The target is the sulfur carrier subunit of molybdopterin synthase from Ogataea: MVAVAIEYFGPAKTYTNGVAHERVELTEPATLNTLIQHVGRSYSSEFAQYIVSSCGVVVNEDYVETERIGIEFFGKNIALQSGDVVGIIPPVSSG

The starting binder is a nanobody, numbered sequentially along its chain: QVQLAETGGGLVQPGGARTLSCAASESISSLIFMGWYRQAPGKPRELVAEIDMGDRAYYGDSLKGRFTISRDNAANTVNLQMNNLAPEDTALYYCNAIRMGPRRVEQYWGQGTQVTVSS

Computed backbone of the complex, before any changes:
């Protein structure tokens, strides 16, 4: 098991009903992909799609680059280790 | 490096109101999210409120309706209006800010200001 934290910013919290952060345990191999699929199961498939299609994603504050053509490919090559912190950063426009 | 300074804490009676203010060392127009978290002794830190640069607000699950977050661009502060305070609101309140850096996201925290609600 790999234990990671995930942080939700801004409008992402409308999908989590106000949860701003949580700890997630993943079976190996743990990747950003398996984390986002877990999030989809925990909250909704709509949330997972929103993350993949619209949100910036960081691991330990570093921007990740990954394919955004669907949940199946998102973050498959980005391994996660215990203690990693993943941030979900929706787009924000000034207003 | 962004520095955040909280003010407005102190002792308040149940049912009372208080406004916390967070001043930033750089323009708050460059911070995509700013917010308030709180931590009571023996409890995990929890979200109170967050505001984005478009002035959209997001609140912690248990705090809706009593607290209001706002940005004051002229004063360069983010404010938390707390109404109808109760003993369970006693906590150290922290200001938080998020900046999108060129290579990474930057997260900043203030030192915290204590709010104590005593009966």
């Amino acid at each position: 098991m790999v234990a990671v934290a995930i942080e939700y910013f801004g409008p992402a919290k409308t999908y989590t009903n106000g949860v701003a952060h949580e700890r997630v345990e993943l079976t190996e191999p743990a990747t950003l992909n398996t984390l986002i699929q877990h999030v989809g199961r925990s909250y909704s498939s709509e949330f997972a799609q929103y993350i993949v299609s619209s949100c910036g994603v960081v691991v330990n504050e570093d921007y990740v680059e990954t394919e955004r053509i669907g949940i199946e490919f998102f973050g498959k090559n980005i391994a996660l280790q215990s203690g990693d912190v993943v941030g979900i950063i929706p787009p924000v426009s000034s207003g | 490096q962004v520095q955040l300074a909280e003010t407005g804490g102190g002792l308040v009676q149940p049912g009372g109101a208080r406004t916390l203010s967070c001043a930033a060392s750089e323009s708050i127009s460059s911070l995509i999210f700013m917010g308030w978290y709180r931590q009571a002794p023996g409890k995990p830190r929890e979200l109170v409120a967050e505001i984005d640069m478009g002035d959209r607000a997001y609140y912690g699950d248990s705090l809706k309706g009593r607290f209001t977050i706002s940005r004051d661009n002229a004063a360069n502060t983010v404010n938390l209006q707390m109404n109808n305070l109760a003993p369970e609101d006693t906590a150290l309140y922290y200001c938080n800010a998020i900046r999108m850096g060129p290579r990474r996201v930057e997260q900043y925290w203030g030192q915290g200001t204590q709010v104590t609600v005593s009966s």

On the target, the site takes in Phe9 on a strand, Gly10 and the helix carrying Pro11 and Lys13, the Glu61–Tyr63 loop, and the tail around Val92. The nanobody meets it with all three CDRs and some framework. Every structure and binding effect here is computed, not measured. Each mutant is compared with the parent, meaning the best design so far.

## Mutant 1

Predicted affinity following proline in place of Phe33, threonine in place of Glu50 and proline in place of Gly101 decreases sharply. No reliable complex emerges. In the parent, Phe33 rests on target Phe9, Gly10 and Val92, Glu50 bonds to target Lys13 and the Gly10 backbone, and the Gly101 backbone bonds to target Tyr63. Any of these losses could be responsible.

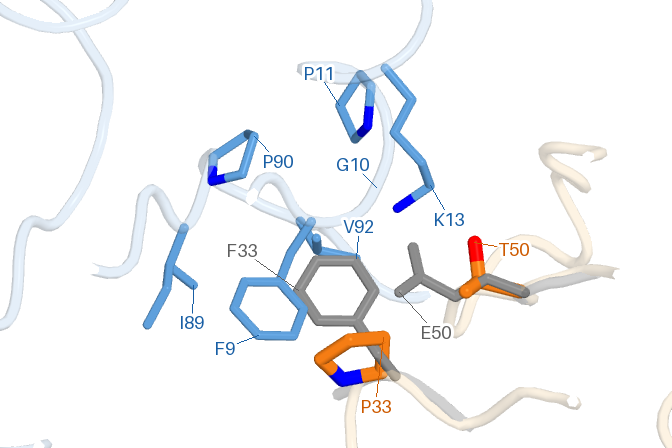
Pro33 and Thr50 overlaid on the parent's pose near target Phe9 and Lys13, with old side chains gray, new ones orange and the target blue. Here and below, any dashes link polar atoms that lie close in one sampled model; the text goes by what most predictions agree on, which may be fewer bonds.

## Mutant 2

Modelled binding with leucine in place of Ile98 improves. Isoleucine in this CDR3 position touches only target Phe9; leucine also reaches Ile89, and binder Gln107 gains a hydrogen bond to target Glu7. Moving the branch one carbon outward probably fits this hydrophobic patch better. This mutant becomes the parent.

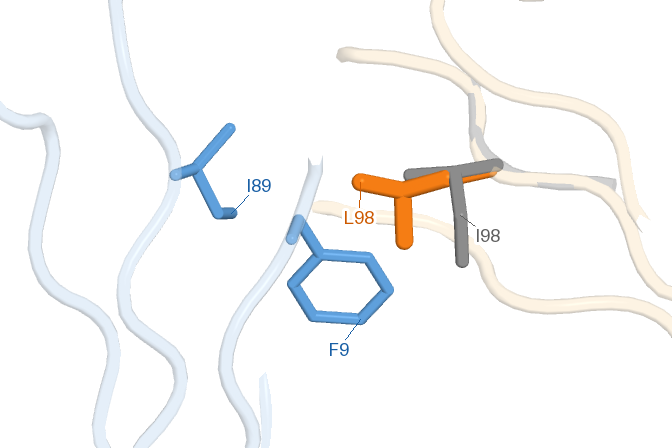
Leucine in place of Ile98, with target Phe9 and Ile89.

## Mutant 3

Proline in place of Arg56 and valine in place of Tyr58, introduced into the parent's CDR2, shift predicted binding unfavorably. Position 56 loses its hydrogen bond to the target Ser93 backbone. Valine touches target Lys13 but gives up the tyrosine's packing on Gly10, Pro11 and Thr14, a surface it is probably too small to cover.

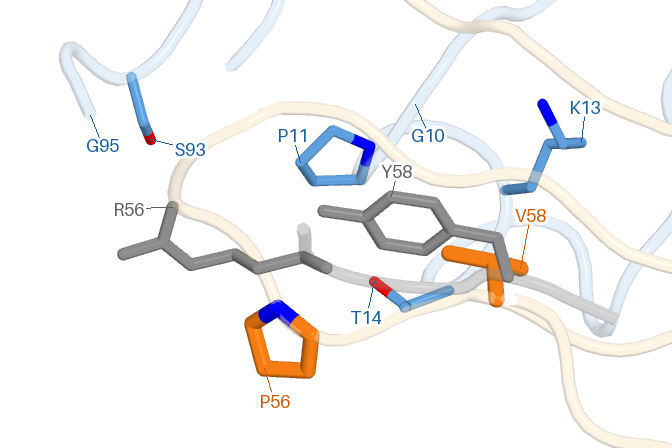
Val58 and Pro56 near target Gly10, Pro11, Lys13 and Ser93.

## Mutant 4

Computed affinity following methionine in place of Glu50 and phenylalanine in place of Arg104 falls steeply, and the pose is uncertain. Neutral side chains cannot replace the salt bridges from Glu50 to target Lys13 and from Arg104 to target Glu61 and Asp62, though the two effects cannot be separated here.

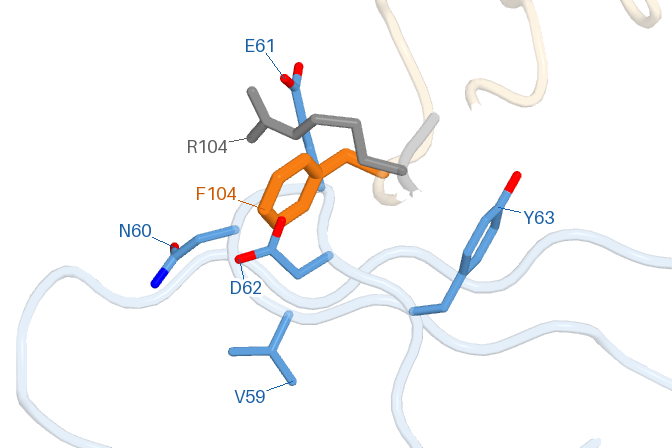
Phe104 overlaid on the parent's pose beside target Glu61 and Asp62.

## Mutant 5

Predicted binding with leucine in place of Phe33 and asparagine in place of Gly101 worsens greatly. There is no dependable structure to inspect. Leucine may cover target Phe9 and Val92 less well than a flat ring, or asparagine may disturb CDR3 beside target Tyr63.

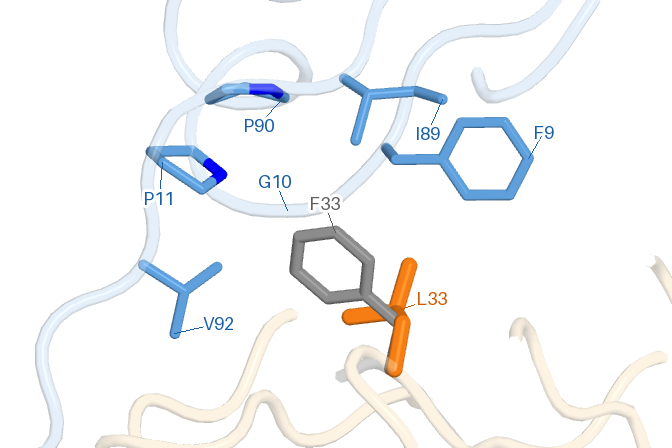
Leu33 overlaid on the parent's pose near target Phe9, Gly10 and Val92.

## Mutant 6

Leucine in place of Phe33, methionine in place of Asp52 and serine in place of Tyr58 together shift modelled binding strongly for the worse. The binder finds no convincing placement. The original residues line the target from Phe9 through Pro11 and across to Val92, so removing both rings plausibly strips away too much packing.

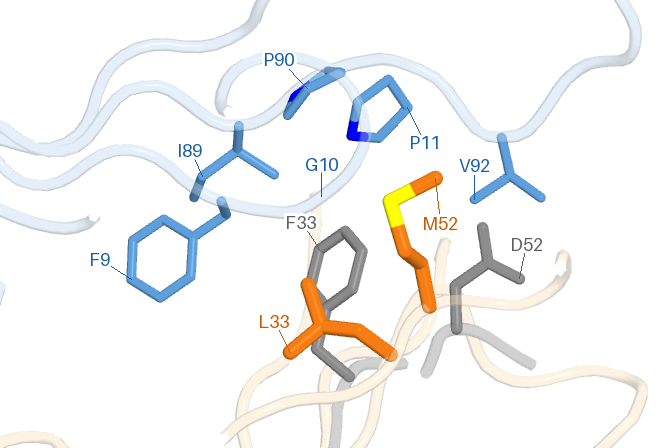
Leu33 and Met52 with target Phe9, Gly10 and Val92.

## Mutant 7

Expected affinity following alanine in place of Arg56, tryptophan in place of Tyr58 and lysine in place of Arg103 increases. Tryptophan keeps target Gly10 and Pro11 and trades Thr14 for Lys13. Alanine drops the bond to the target Ser93 backbone, but binder Asp52 picks it up. Binder Ile32 and Glu50 gain packing on target Val92 and Phe9, respectively, while Met100 leaves target Ile89. Lysine, like arginine, only grazes target Tyr63. The broader ring may help, but no change is tested alone. All three carry forward.

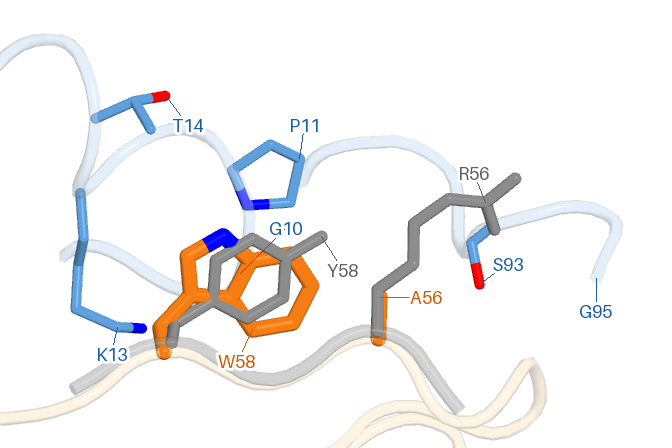
Trp58 and Ala56 near target Gly10, Pro11, Lys13 and Ser93.

## Mutant 8

Computed binding with phenylalanine in place of Gly54 and aspartate in place of Gln107 worsens markedly. The ring adds packing on target Val92 and Ser93, although binder Asp52 loses its own on Ser93. Aspartate forfeits the hydrogen bond to target Glu7 and brings a negative charge close to target Glu61, which likely repels it.

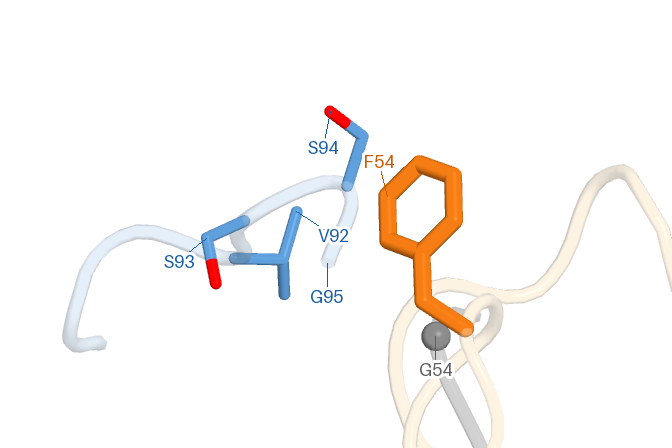
Phenylalanine in place of Gly54, beside target Val92 and Ser93.

## Mutant 9

Alanine in place of Met100 and leucine in place of Gly101, placed in the parent, shift predicted binding favorably. The contacts do not readily explain this. Position 100 stops packing on target Tyr63, and leucine only brushes that residue. Backbone bonding to Tyr63 passes from binder residues 101 and 104 to Lys103, and Arg104 lets go of target Asn60. CDR3 may simply settle more comfortably. Both changes join the parent.

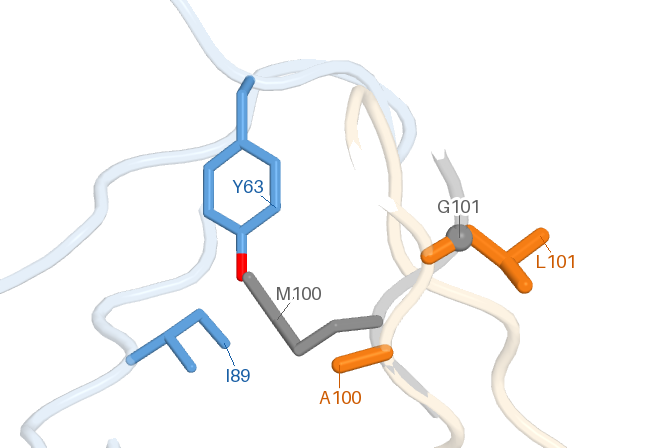
Ala100 and Leu101 with target Tyr63 and Ile89.

## Mutant 10

Modelled affinity following methionine in place of Glu50 decreases sharply. Methionine still lies against target Phe9, but loses the salt bridge to Lys13 and the hydrogen bond to the Gly10 backbone. A new bond from the binder's Tyr59 backbone to Lys13 does not compensate. As a lone change, this argues strongly that the carboxylate matters.

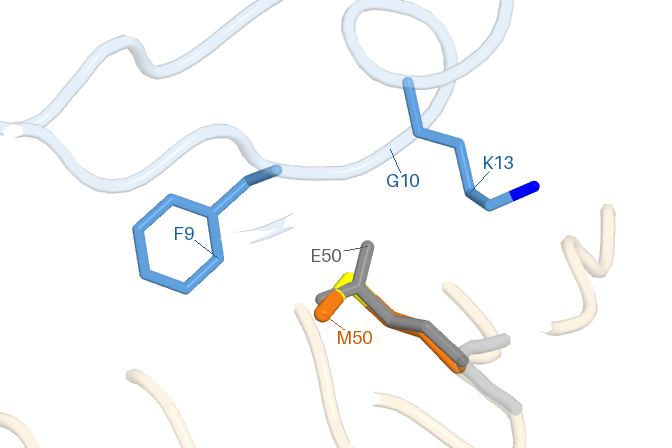
Methionine in place of Glu50, with target Phe9, Gly10 and Lys13.

## Mutant 11

Predicted binding with phenylalanine in place of Leu98 worsens greatly. The ring keeps target Phe9 but misses Ile89. Nearby, binder Gln107 loses its hydrogen bonds to target Glu7 and Glu61, and Val105 its packing on Glu61. Since leucine also beats isoleucine here, shape seems to count for more than hydrophobic bulk.

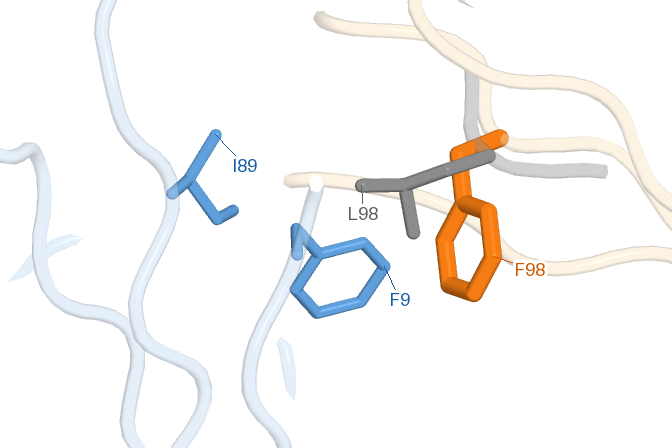
Phenylalanine in place of Leu98, with target Phe9 and Ile89.

## Mutant 12

Aspartate in place of Glu50 and serine in place of Trp58, set into the parent, shift computed binding very unfavorably. Aspartate retains the bonds to target Gly10 and Lys13 but no longer packs against Phe9 or Lys13. Serine bonds to the Gly10 backbone yet leaves Pro11 uncovered, and framework contacts with target Ala20 and His21 lapse. Polar bonds apparently need the surrounding packing too.

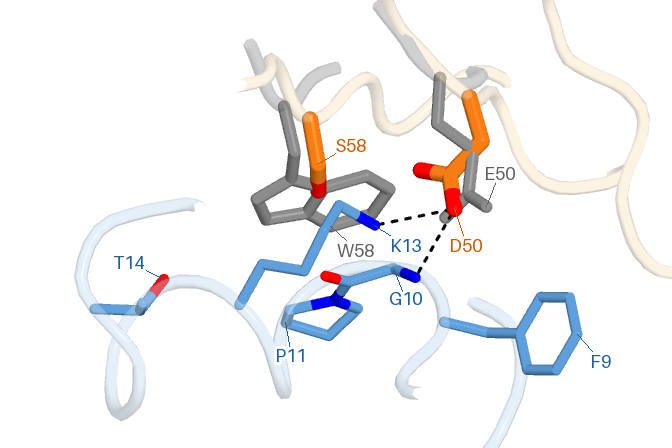
Asp50 and Ser58 with target Phe9, Gly10, Pro11 and Lys13.

## Mutant 13

Expected affinity following histidine in place of Trp58, glycine in place of Leu98 and histidine in place of Arg104 drops steeply. No trustworthy pose results. The ring over target Pro11 shrinks, the side chain against Phe9 and Ile89 disappears, and a mostly neutral histidine is a poor partner for target Glu61 and Asp62. Each could contribute.

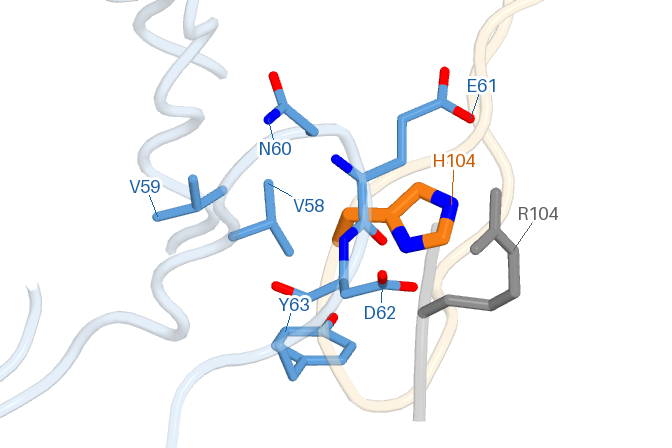
His104 overlaid on the parent's pose near target Glu61 and Asp62.

## Mutant 14

Modelled binding with serine in place of Asp52 and isoleucine in place of Leu101 worsens substantially. Aspartate packs against target Val92 and Ser93 and bonds to both the backbone and side chain of Ser93; serine merely skims Val92. Isoleucine, like leucine, hardly meets target Tyr63, though binder Gln107 loses its backbone bond to target Glu61. The loosened grip on the tail is the likelier cause.

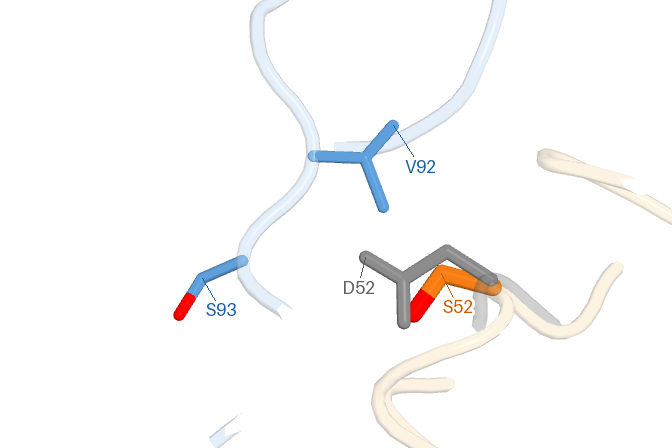
Serine in place of Asp52, with target Val92 and Ser93.

## Mutant 15

Isoleucine in place of Glu50 and lysine in place of Gln107 shift the parent's predicted binding far downward, leaving the pose unresolved. Lysine might seem suited to target Glu7 and Glu61, which the glutamine bonds to, but its effect is obscured. Losing the carboxylate facing target Lys13 could be enough, as mutant 10 suggests.

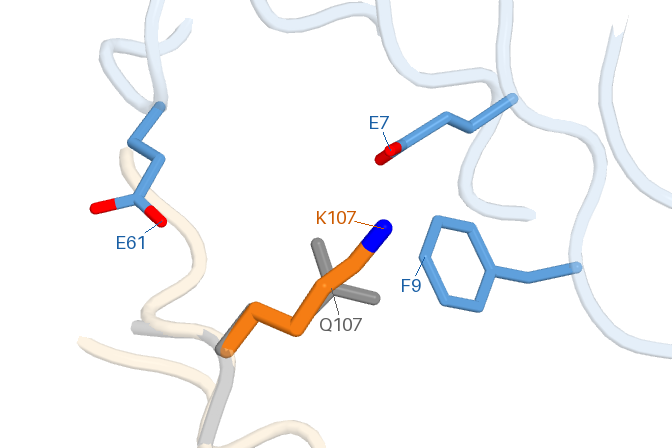
Lys107 overlaid on the parent's pose near target Glu7, Phe9 and Glu61.

## Mutant 16

Computed affinity following glutamine in place of Gly54, serine in place of Trp58 and tyrosine in place of Lys103 decreases greatly. Glutamine gains packing on target Ser93 and Ser94, while binder Asp52 again loses its packing on Ser93. Tyrosine preserves the backbone bond to target Tyr63. Serine abandons target Gly10 and Pro11, so either the missing ring or crowding at the tail may be the cost.

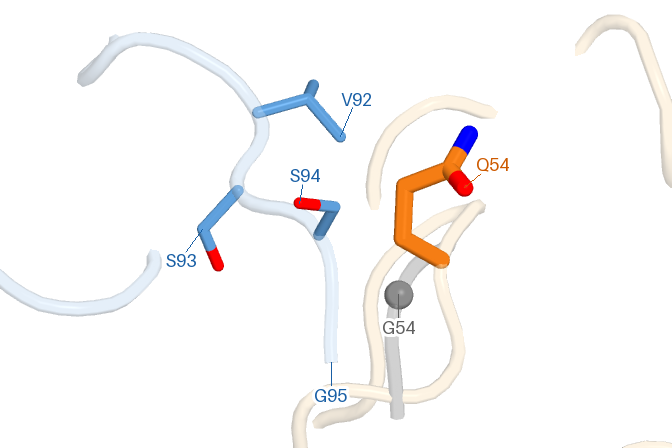
Glutamine in place of Gly54, beside target Ser93 and Ser94.

## What the target wants

The best design is mutant 9, with a confidently modelled interface and predicted binding far better than the start. It carries Ala56, Trp58, Leu98, Ala100, Leu101 and Lys103: QVQLAETGGGLVQPGGARTLSCAASESISSLIFMGWYRQAPGKPRELVAEIDMGDAAWYGDSLKGRFTISRDNAANTVNLQMNNLAPEDTALYYCNALRALPKRVEQYWGQGTQVTVSS

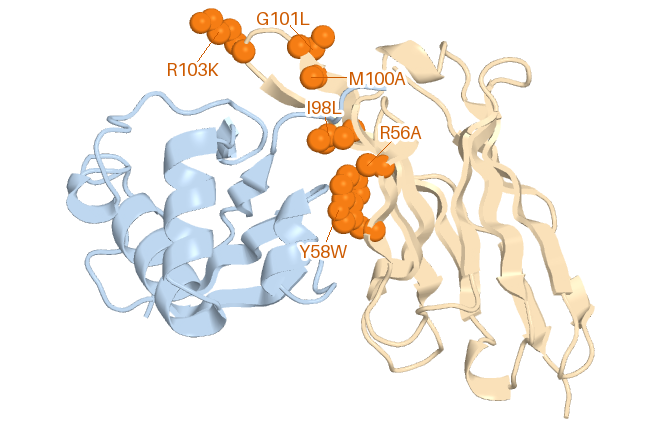
The final complex, target pale blue and binder pale orange, with changed side chains as orange spheres.

The predictions favor glutamate at binder position 50, pairing with target Lys13 and the Gly10 backbone, and leucine at 98, bridging target Phe9 and Ile89. Single changes support both.

Combined changes suggest, less firmly, keeping Phe33 against target Phe9 and Val92, a large aromatic at 58 over Gly10 and Pro11, and Asp52 at Ser93. Along the target's acidic loop, they favor binder Arg104 facing Glu61 and Asp62, with Gln107 linking Glu7 and Glu61. Binder positions 56 and 100 can be small.

The models discourage a neutral residue at 50, phenylalanine at 98 and small side chains at 58, and they give reason for caution with bulk at 54 or a negative charge at 107.